Nanobody mutations against a recombinase zinc beta ribbon domain from Streptomycetaceae

The target, a recombinase zinc beta ribbon domain-containing protein, or possibly one domain of it: MNGSVAPGQGRPGRGWQKVAELGVMVGEGGARSCATCGAGVRAYQYRFHPMGSRQFERCIGFAWCPDCRVYVSALVHVPREQVLVDALADLPAGERERLERSETRLVAYLDRTSRRAGGAGR

The starting nanobody, 124 residues long: QVQLQESGGGLVQAGESLRLSCAASGGTSSIDNMGWFRQAPGKEREFVASISLAFGLTYAMDFVKGRFTISRDNSKNTLYLQMNSLKPEDTAVYYCAAMLRRSSLSLRDPYDYWGQGTQVTVSS

Here is the predicted structure of the unmutated complex.
């Protein structure tokens, strides 16, 4: 996909801010945009319970606006049948651990990699 | 702690619509996700649809997609399920459920709190 962008190459000095709620407008076909600025809202979900657990469908979700640089995290329900992509699968264990310990670093990484994967839908 | 009360069930004919409501009260500020489940006689309870309260993202199972719409009232802790084009196979008790960010995890379910249920009966 499109080339990688090192952390911090976007707007210098801008960080990610966690918010309690992210306003989302839903268009035809289910497309989701930021209620504040119109940018495409991006999301990532991951499982943290073992596959055999009755809690397996209780997951962590992130949603963020790349232009406003805000994000929210919350529990979400992901049906057992839905396969989730591990966005951190190719990272060295140490880097994975660094991202998992910091929501803002994780969101920054996810936003960078989703831009490479999805370019046109930013 | 969290209390959930469903309403809006009833007896309707195939093709008609119903809107279910779920009023949430108590420690509602810690609720991350709410959902609707249903249980037909002799069957396991099954997931129908859910909504993330923090960002309004919804999921609905394929068997109701296009017919059922989950939503919430932003000014109230009330969850809705609009059910259109009802079929006899939609007959079930419908339950509202909530996931709390910081509650202890239940070994039974992804959701921590459940309402008492409201009966929906669709006659042909």
């Amino acid at each position: 996909m499109n080339g990688s962008v090192a952390p911090g190459q976007g707007r210098p000095g801008r960080g990610w801010q966690k918010v309690a709620e992210l306003g989302v407008m839903v268009g035809e076909g289910g497309a989701r945009s930021c209620a504040t600025c119109g940018a495409g809202v991006r999301a990532y979900q991951y499982r943290f319970h073992p596959m055999g657990s009755r809690q397996f469908e209780r997951c962590i979700g992130f949603a963020w606006c790349p232009d406003c640089r805000v994000y929210v995290s919350a529990l979400v329900h992901v049906p057992r049948e839905q396969v989730l992509v591990d966005a951190l699968a190719d990272l060295p264990a140490g880097e994975r651990e660094r991202l998992e310990r910091s929501e803002t670093r994780l969101v920054a990484y996810l936003d960078r990699t989703s831009r490479r994967a999805g370019g046109a839908g930013r | 702690q969290v209390q959930l009360q469903e309403s809006g069930g009833g007896l309707v004919q195939a093709g008609e619509s119903l809107r279910l409501s779920c009023a949430a009260s108590g420690g509602t500020s810690s609720i991350d996700n709410m959902g609707w489940f249903r249980q037909a006689p002799g069957k396991e309870r099954e997931f129908v649809a859910s909504i993330s309260l923090a960002f309004g993202l919804t999921y609905a199972m394929d068997f109701v997609k296009g017919r059922f719409t989950i939503s919430r009232d932003n000014s109230k802790n009330t969850l809705y399920l609009q059910m259109n084009s009802l079929k006899p196979e939609d007959t079930a008790v419908y339950y509202c459920a909530a996931m709390l960010r910081r509650s202890s995890l239940s070994l039974r379910d992804p959701y921590d709190y459940w309402g008492q249920g409201t009966q929906v009966t669709v006659s042909s």

Every structure here is computed, and every outcome is a predicted change in binding that nobody has measured. Residues are numbered sequentially along each chain as shown. All mutations are in the binder.

Where does the starting binder sit? It lies against target strands that offer a nonpolar surface (Ala63, Val72, Ala74, Leu75, Val76) edged by His77 and by charged residues such as Glu21, Arg54, Glu57 and Arg58. The binder's Asp32 and Asn33 (CDR1) and Phe55 (CDR2) cover the nonpolar part. Its CDR3, from Met99 to Asp112, runs along Arg54 to Arg58 and reaches His77, while framework Arg72 forms a salt bridge with Glu21. Each mutant below is compared with the current lead, the best design so far, which at first is the starting binder.

If we introduced M99V and P110N, should we expect the binder to improve? Met99 packs on the target's Arg58, Leu75, Val76 and His77. Pro110 packs on Glu57 and Arg58, and its backbone hydrogen-bonds to Arg58.
Result: No, a decline is predicted, and the lead stays. Val99 keeps only Leu75. Asn110 packs on Gln55 and Glu57 and hydrogen-bonds to Glu57 and to the backbone of Glu57 and Arg58, but Leu100 loses its backbone bond to Arg58. Valine's smaller side chain probably covers less of the target.

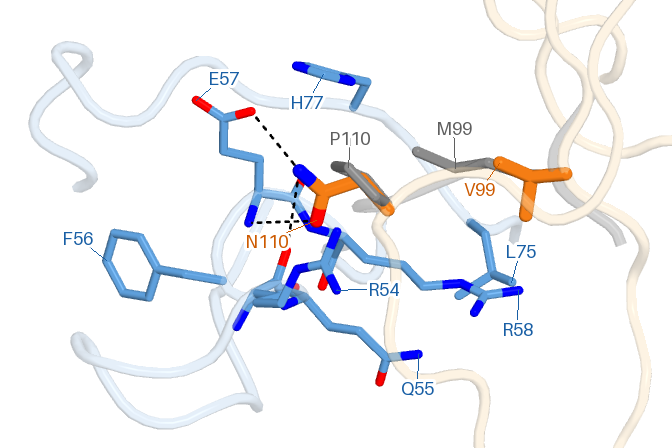
M99V and P110N, old side chains gray, new ones orange, with target residues including Arg58, Leu75 and His77 in blue. Only one of the repeated predictions is pictured each time, with dashes for its possible hydrogen bonds; only those that persist from model to model count as bonds in the text.

Does combining L57F, L107S and R108D improve predicted binding to the target? Leu57 only grazes target Arg32 and Leu107 only grazes Gln55, while Arg108 hydrogen-bonds to Arg54 through its backbone.
Result: Yes, predicted better, and all three mutations carry forward into a new lead. Phe57 packs on Val24, Arg32, Val41, Ala43 and Ala63. Ser107 gains a backbone bond to Gln55, Asp108 keeps its backbone bond and packs on Arg54, and Phe55 adds Phe62. A negative charge beside Arg54 plausibly suits it better than a positive one, though the three effects are not separated.

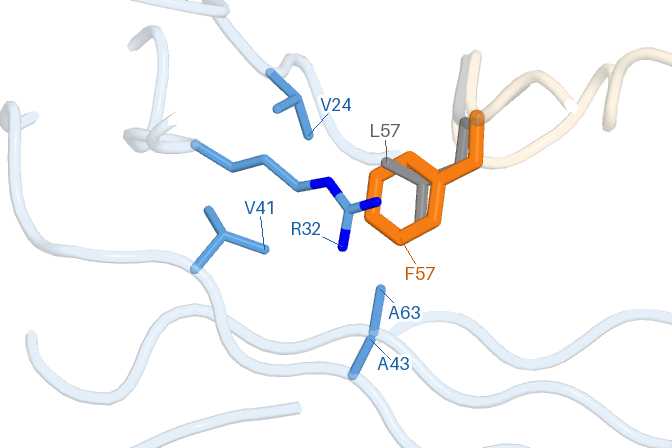
L57F beside target Val24, Arg32, Val41, Ala43 and Ala63.

Is the N33F and F57M variant predicted to bind the target less well than the current lead? Asn33 packs on the target's Val76, and Phe57 on the Val24, Arg32, Val41, Ala43 and Ala63 patch.
Result: Yes, much less well by prediction, so the lead is unchanged. The model does not place either new side chain reliably, so there are no contacts to interpret. The bulk of phenylalanine at 33 may be unwelcome, but that is a guess.

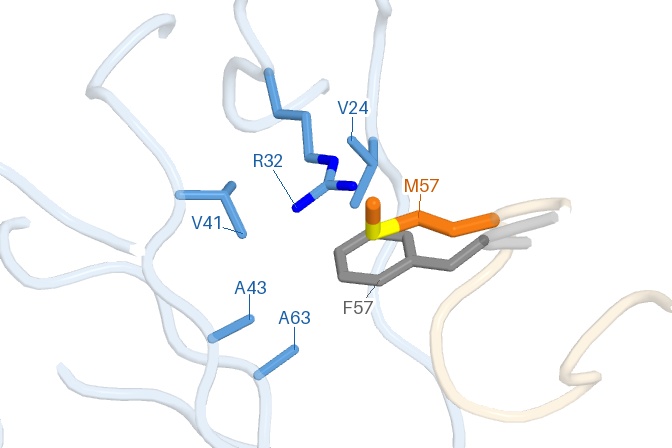
F57M, with the variant laid onto the earlier design's pose, near target Val24, Arg32, Val41, Ala43 and Ala63.

Would N33L with L100K tighten or loosen the predicted grip on the target? Asn33 packs on target Val76, and Leu100 hydrogen-bonds to Arg58 through its backbone.
Result: Loosen it, by a large predicted margin; neither mutation is kept. Leu33 packs on Val76 and His77, Lys100 keeps the backbone bond, and Asp108 gains a salt bridge with Arg54. Against that, Phe55 loses Phe62, Met99 loses His77 and Asp109 loses its backbone bond to Gln55. Lysine's positive charge near Arg58 may also be unfavorable.

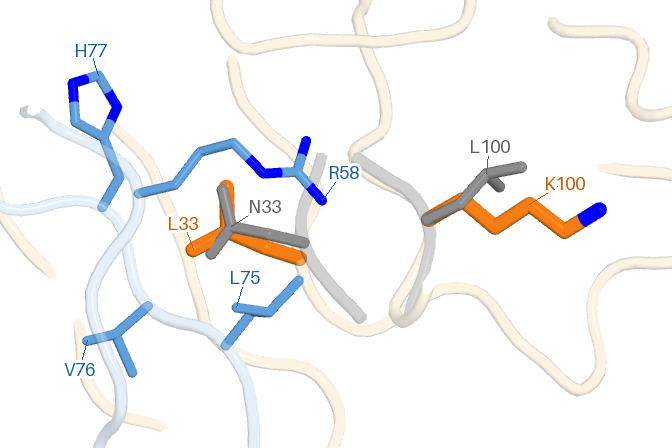
N33L and L100K near target Arg58, Leu75, Val76 and His77.

If we introduced D32N, L105P and Y111L, should we expect a better binder? Asp32 packs on the target's Ala74 and Leu75 and hydrogen-bonds to the backbone of Leu75. Leu105 has no lasting contact. Tyr111 packs on His77 and hydrogen-bonds to it.
Result: No, no meaningful change is predicted, and the lead stands. Asn32 keeps its hydrogen bond but not the packing, Pro105 touches nothing steadily, and Leu111 still packs on His77 without the hydrogen bond. Asn33 gains packing on His77 and a bond to its backbone, and Tyr59 bonds to Gln45. Ala54 loses its bond with Leu22, Phe57 its packing on Val24, and Leu100 its bond to Arg58. Gains and losses may roughly cancel.

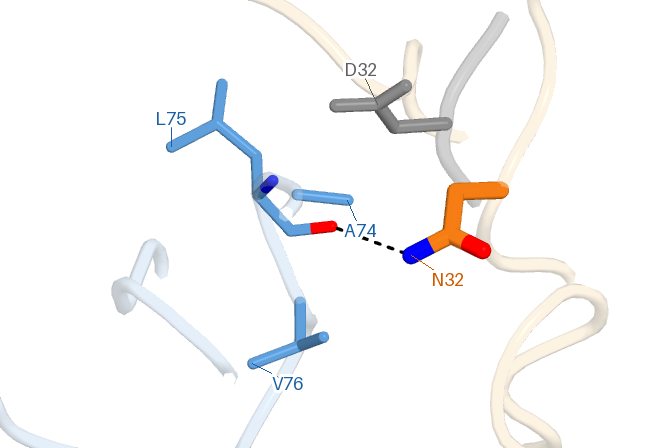
D32N near target Ala74, Leu75 and Val76.

Does D108E together with D112S improve predicted binding? Asp108 packs on target Arg54 and hydrogen-bonds to it through its backbone, while Asp112 forms a salt bridge with Arg58.
Result: No, it is predicted to be roughly neutral, and the lead is retained. Glu108 merely grazes Arg54, and Ser112 has no steady partner. Pro110 loses its backbone bond to Arg58, while Asn33 gains one to the backbone of His77. The contacts alone would suggest a loss, so they do not explain this result.

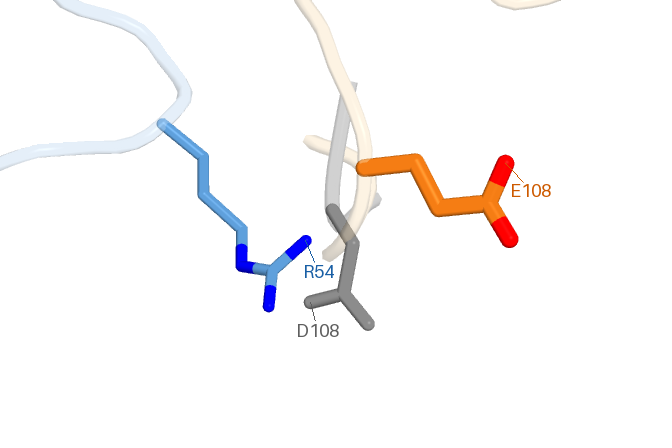
D108E near target Arg54.

Is the A54Y, S103W and D109S variant predicted to bind less well than the current lead? Ala54 shares a backbone-to-backbone hydrogen bond with target Leu22, Ser103 grazes Arg58, and Asp109 hydrogen-bonds to Gln55 through its backbone.
Result: No, about as well by prediction, which leaves the lead in place. Tyr54 trades the Leu22 bond for packing on Ala74, and Trp103 finds no lasting contact. Pro110 adds packing on Glu57, while Phe57 loses Val24. Ser109 keeps the bond to Gln55, as might be expected when the backbone makes it.

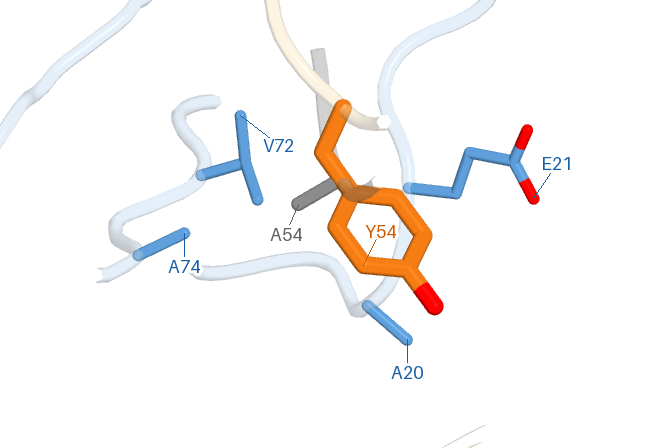
A54Y near target Ala20, Glu21, Val72 and Ala74.

Would F57L with L100V tighten or loosen the predicted grip? Phe57 packs on the target's Val24, Arg32, Val41, Ala43 and Ala63, and Leu100 hydrogen-bonds to Arg58 through its backbone.
Result: Tighten it, according to the prediction; both mutations enter a new lead. Leu57 packs only on Gln45, and Val100 keeps the backbone bond. Asn33 now hydrogen-bonds to the backbone of His77, and Tyr59 bonds to Gln45 and packs on His77. These neighboring gains may outweigh the packing lost at 57.

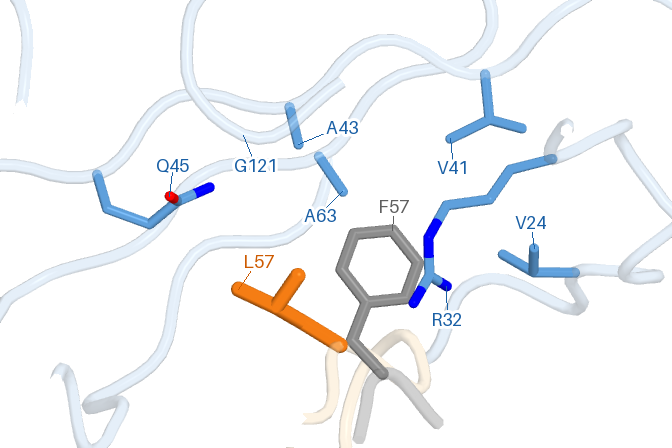
F57L near target residues including Val24, Arg32, Gln45 and Ala63.

If we introduced G56D and Y111R, should we expect the binder to improve? Gly56 hydrogen-bonds to target Arg32 through its backbone, and Tyr111 packs on and hydrogen-bonds to His77.
Result: No, a steep decline is predicted, and the lead holds. Neither Asp56 nor Arg111 makes a steady contact. Asn33 loses its bond to the backbone of His77, Phe55 loses Val76 and Tyr59 loses His77, while Met61 gains only Pro79. Arginine lacks the aromatic ring that tyrosine offers His77, which may be part of the cause.

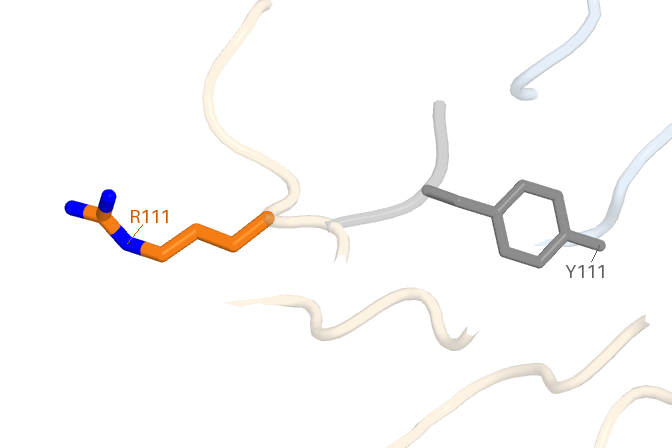
Y111R, with the old binder laid onto the new pose; no target residue is close enough to be drawn.

Does the set D32L, Y59Q and D108H improve predicted binding? Asp32 packs on target Ala74 and Leu75 and bonds to the Leu75 backbone. Tyr59 hydrogen-bonds to Gln45 and packs on His77, Val78, Pro79 and Gln82. Asp108 packs on Arg54 and forms a salt bridge with it.
Result: No, binding is predicted to be worse, so none is adopted. Leu32 keeps only Leu75, Gln59 only Pro79, and His108 just grazes Arg54. Leu105 loses Arg58, though Asn33 gains a bond to the backbone of Leu75. Glutamine has no aromatic ring to spread over the surface Tyr59 covers, a likely contributor.

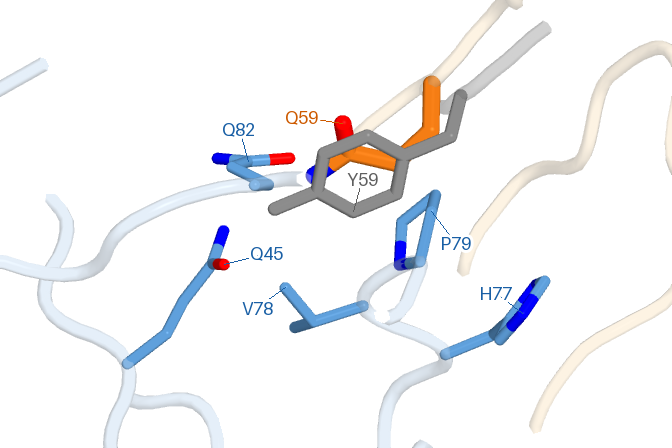
Y59Q near target Gln45, His77, Val78, Pro79 and Gln82.

Is the G56F and L105S variant predicted to bind less well than the current lead? Gly56 hydrogen-bonds to target Arg32 through its backbone, and Leu105 packs on Gln55 and Arg58.
Result: No, just as well by prediction, and the lead remains. Neither Phe56 nor Ser105 makes a steady contact, so the contacts given up probably contribute little.

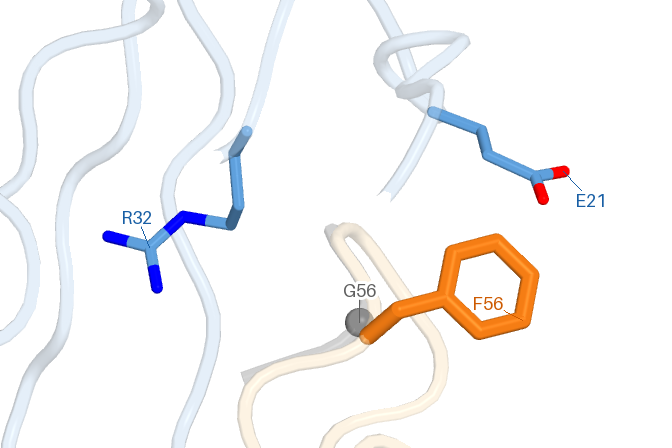
G56F near target Glu21 and Arg32.

Would D32S with F55L tighten or loosen the predicted hold? Asp32 packs on target Ala74 and Leu75 and bonds to the Leu75 backbone. Phe55 packs on Gly61, Ala63, Val72 and Val76, with a backbone bond to Arg32.
Result: Neither, likely, so the lead is kept. Ser32 packs on Leu75 alone. Leu55 keeps every Phe55 contact and adds Phe62 and Ala74. Asn33 bonds to the Leu75 backbone and Ser50 to His77, while Met99 loses Val76, Leu105 loses Arg58 and Asp109 loses its bond to Gln55. Leucine, also nonpolar, seems to suit this greasy patch.

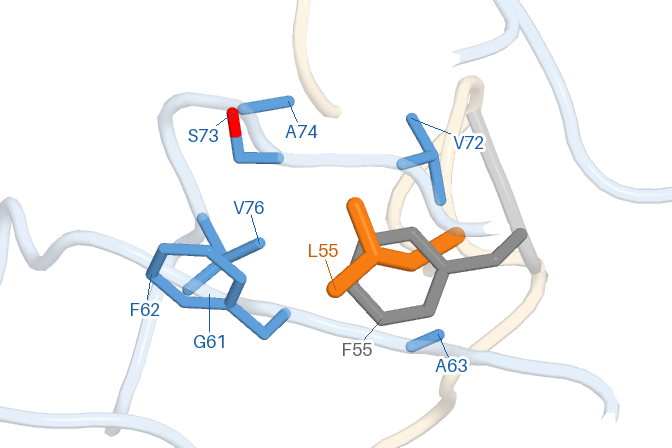
F55L near target residues including Phe62, Ala63, Val72 and Val76.

If we introduced S52A and G56R, should we expect improvement? Ser52 only grazes the target's Val76, and Gly56 hydrogen-bonds to Arg32 through its backbone.
Result: Yes, improvement is predicted, and both mutations join a new lead. Ala52 packs on Val76. Arg56 keeps the backbone bond, while its side chain packs on Val24 and hydrogen-bonds to that residue's backbone. Leu105 loses Arg58. The long, polar arginine side chain offers contacts that glycine cannot, a plausible source of the gain.

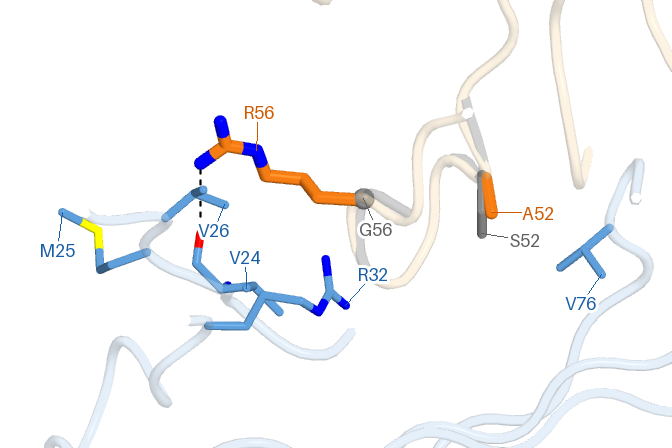
S52A and G56R near target residues including Val24, Arg32 and Val76.

Does M99Y with V100W and R101E improve predicted binding? Met99 packs on target Arg58, Leu75, Val76 and His77, Val100 hydrogen-bonds to Arg58 through its backbone, and Arg101 grazes Leu75.
Result: No, it is predicted to be far worse, and the lead survives. Tyr99 loses Val76, Trp100 grazes Leu75 without the backbone bond, and Glu101 still only grazes Leu75. Asn33 loses both its contacts with His77 and Arg56 its backbone bond to Arg32; Met61 gains Pro79. Tryptophan's bulk may disturb this stretch.

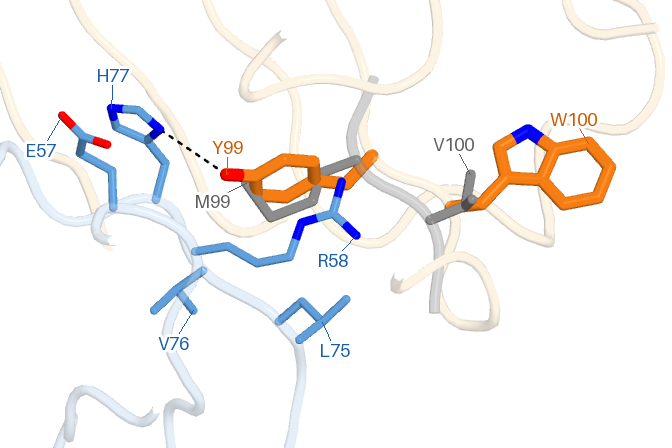
M99Y and V100W near target Glu57, Arg58, Leu75, Val76 and His77.

Is the M99F and P110Q variant predicted to bind less well than the current lead? Met99 packs on target Arg58, Leu75, Val76 and His77; Pro110 packs on Glu57 and Arg58, with a backbone bond to Arg58.
Result: Yes, far less well by prediction, and the lead is untouched. Phe99 keeps all four partners. Gln110 keeps its packing and bonds to His77, but loses the backbone bond. Asn33 loses Val76 and its bond to the His77 backbone, and Arg56 its bond to the Val24 backbone. These losses fit a decline but do not clearly explain its size.

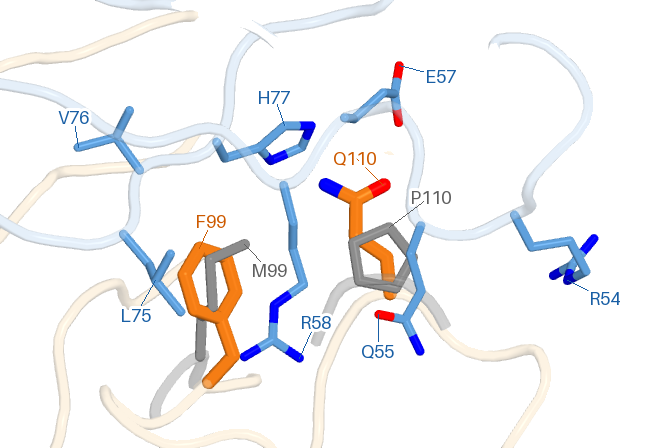
M99F and P110Q near target residues including Glu57, Arg58, Val76 and His77.

Would S103D with Y111T tighten or loosen the predicted grip? Ser103 has no steady target contact, and Tyr111 packs on and hydrogen-bonds to target His77.
Result: Loosen it greatly, the prediction says, so the lead stays. Asp103 and Thr111 both lack steady contacts. Asn33 loses its two contacts with His77 and Ala52 loses Val76, while Phe37 gains His77. Small threonine probably cannot replace tyrosine's aromatic surface.

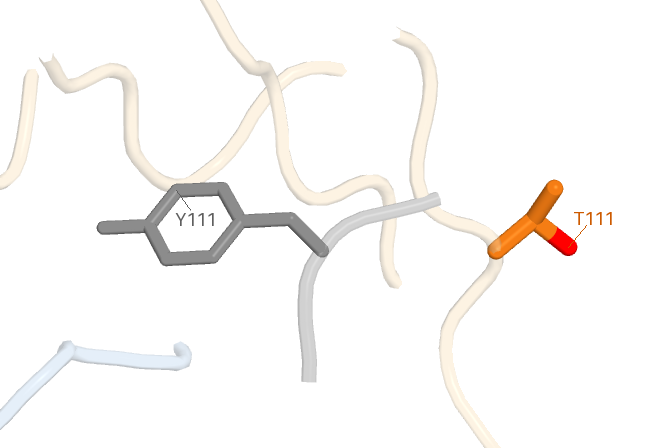
Y111T, with the old binder laid onto the new pose; no target residue is close enough to be drawn.

If we introduced N33D, S107I and Y111S, should we expect the binder to improve? Asn33 packs on target Val76 and His77 and hydrogen-bonds to the His77 backbone. Ser107 bonds to Gln55 through its backbone, and Tyr111 packs on and hydrogen-bonds to His77.
Result: No, a large decline is expected, and the lead is unchanged. Asp33 keeps all of Asn33's contacts, Ile107 swaps its backbone bond for packing on the target's Phe48, and Ser111 touches nothing steadily. Arg56 loses its bond to Arg32, Tyr59 loses His77 and Val100 its bond to Arg58; Phe37 gains His77 and Met61 gains Pro79. The loss of tyrosine's ring is again a reasonable suspect.

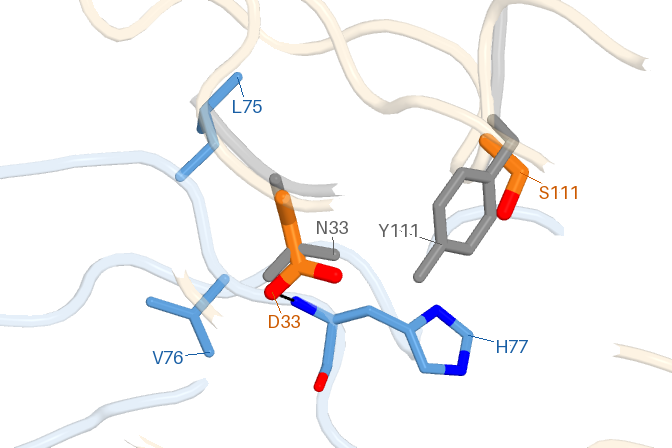
N33D and Y111S near target Leu75, Val76 and His77.

Which design is best overall? It is the lead formed with S52A and G56R, which also carries L100V, L107S and R108D, with leucine back at 57. It is predicted to bind far better than the starting binder: QVQLQESGGGLVQAGESLRLSCAASGGTSSIDNMGWFRQAPGKEREFVASIALAFRLTYAMDFVKGRFTISRDNSKNTLYLQMNSLKPEDTAVYYCAAMVRRSSLSSDDPYDYWGQGTQVTVSS

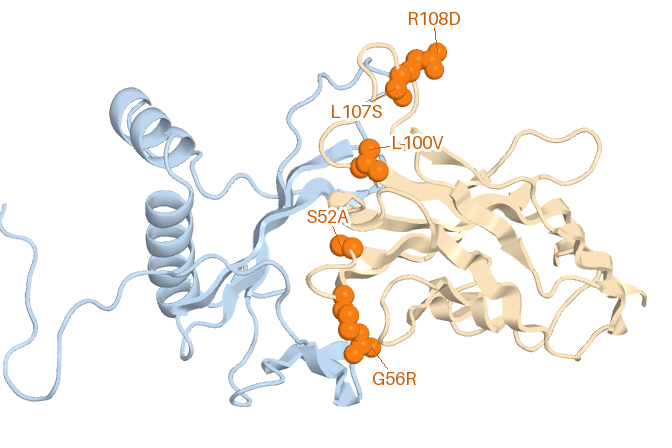
The whole final complex, target pale blue and binder pale orange, with side chains that differ from the start as orange spheres.

What does this target want from a binder? The predictions favor an aromatic, hydrogen-bonding Tyr111 against His77: arginine, threonine and serine there all accompany large declines, while leucine, which still packs, appears in a neutral mutant. They favor Tyr59 across His77 to Gln82, and Met99 over Arg58 to His77, since valine, tyrosine and phenylalanine at 99 all come with losses. Asn33 and Pro110 are also best left alone, though their replacements were always tested in company.

Facing the nonpolar strand surface, position 55 wants a greasy side chain, phenylalanine or leucine, and alanine suits 52. At 56, arginine reaches Val24 and phenylalanine is tolerated, but aspartate appears in a much weaker predicted mutant. Near Arg54, an acidic residue at 108 looks sensible. At 100, valine is favored, while lysine and tryptophan are best avoided. Position 57 accepts phenylalanine or leucine. Positions 54, 103, 105, 109 and 112 seem more forgiving, each having changed in at least one neutral mutant. Because mutations came in groups, these remain leanings of the predictions, not proven rules.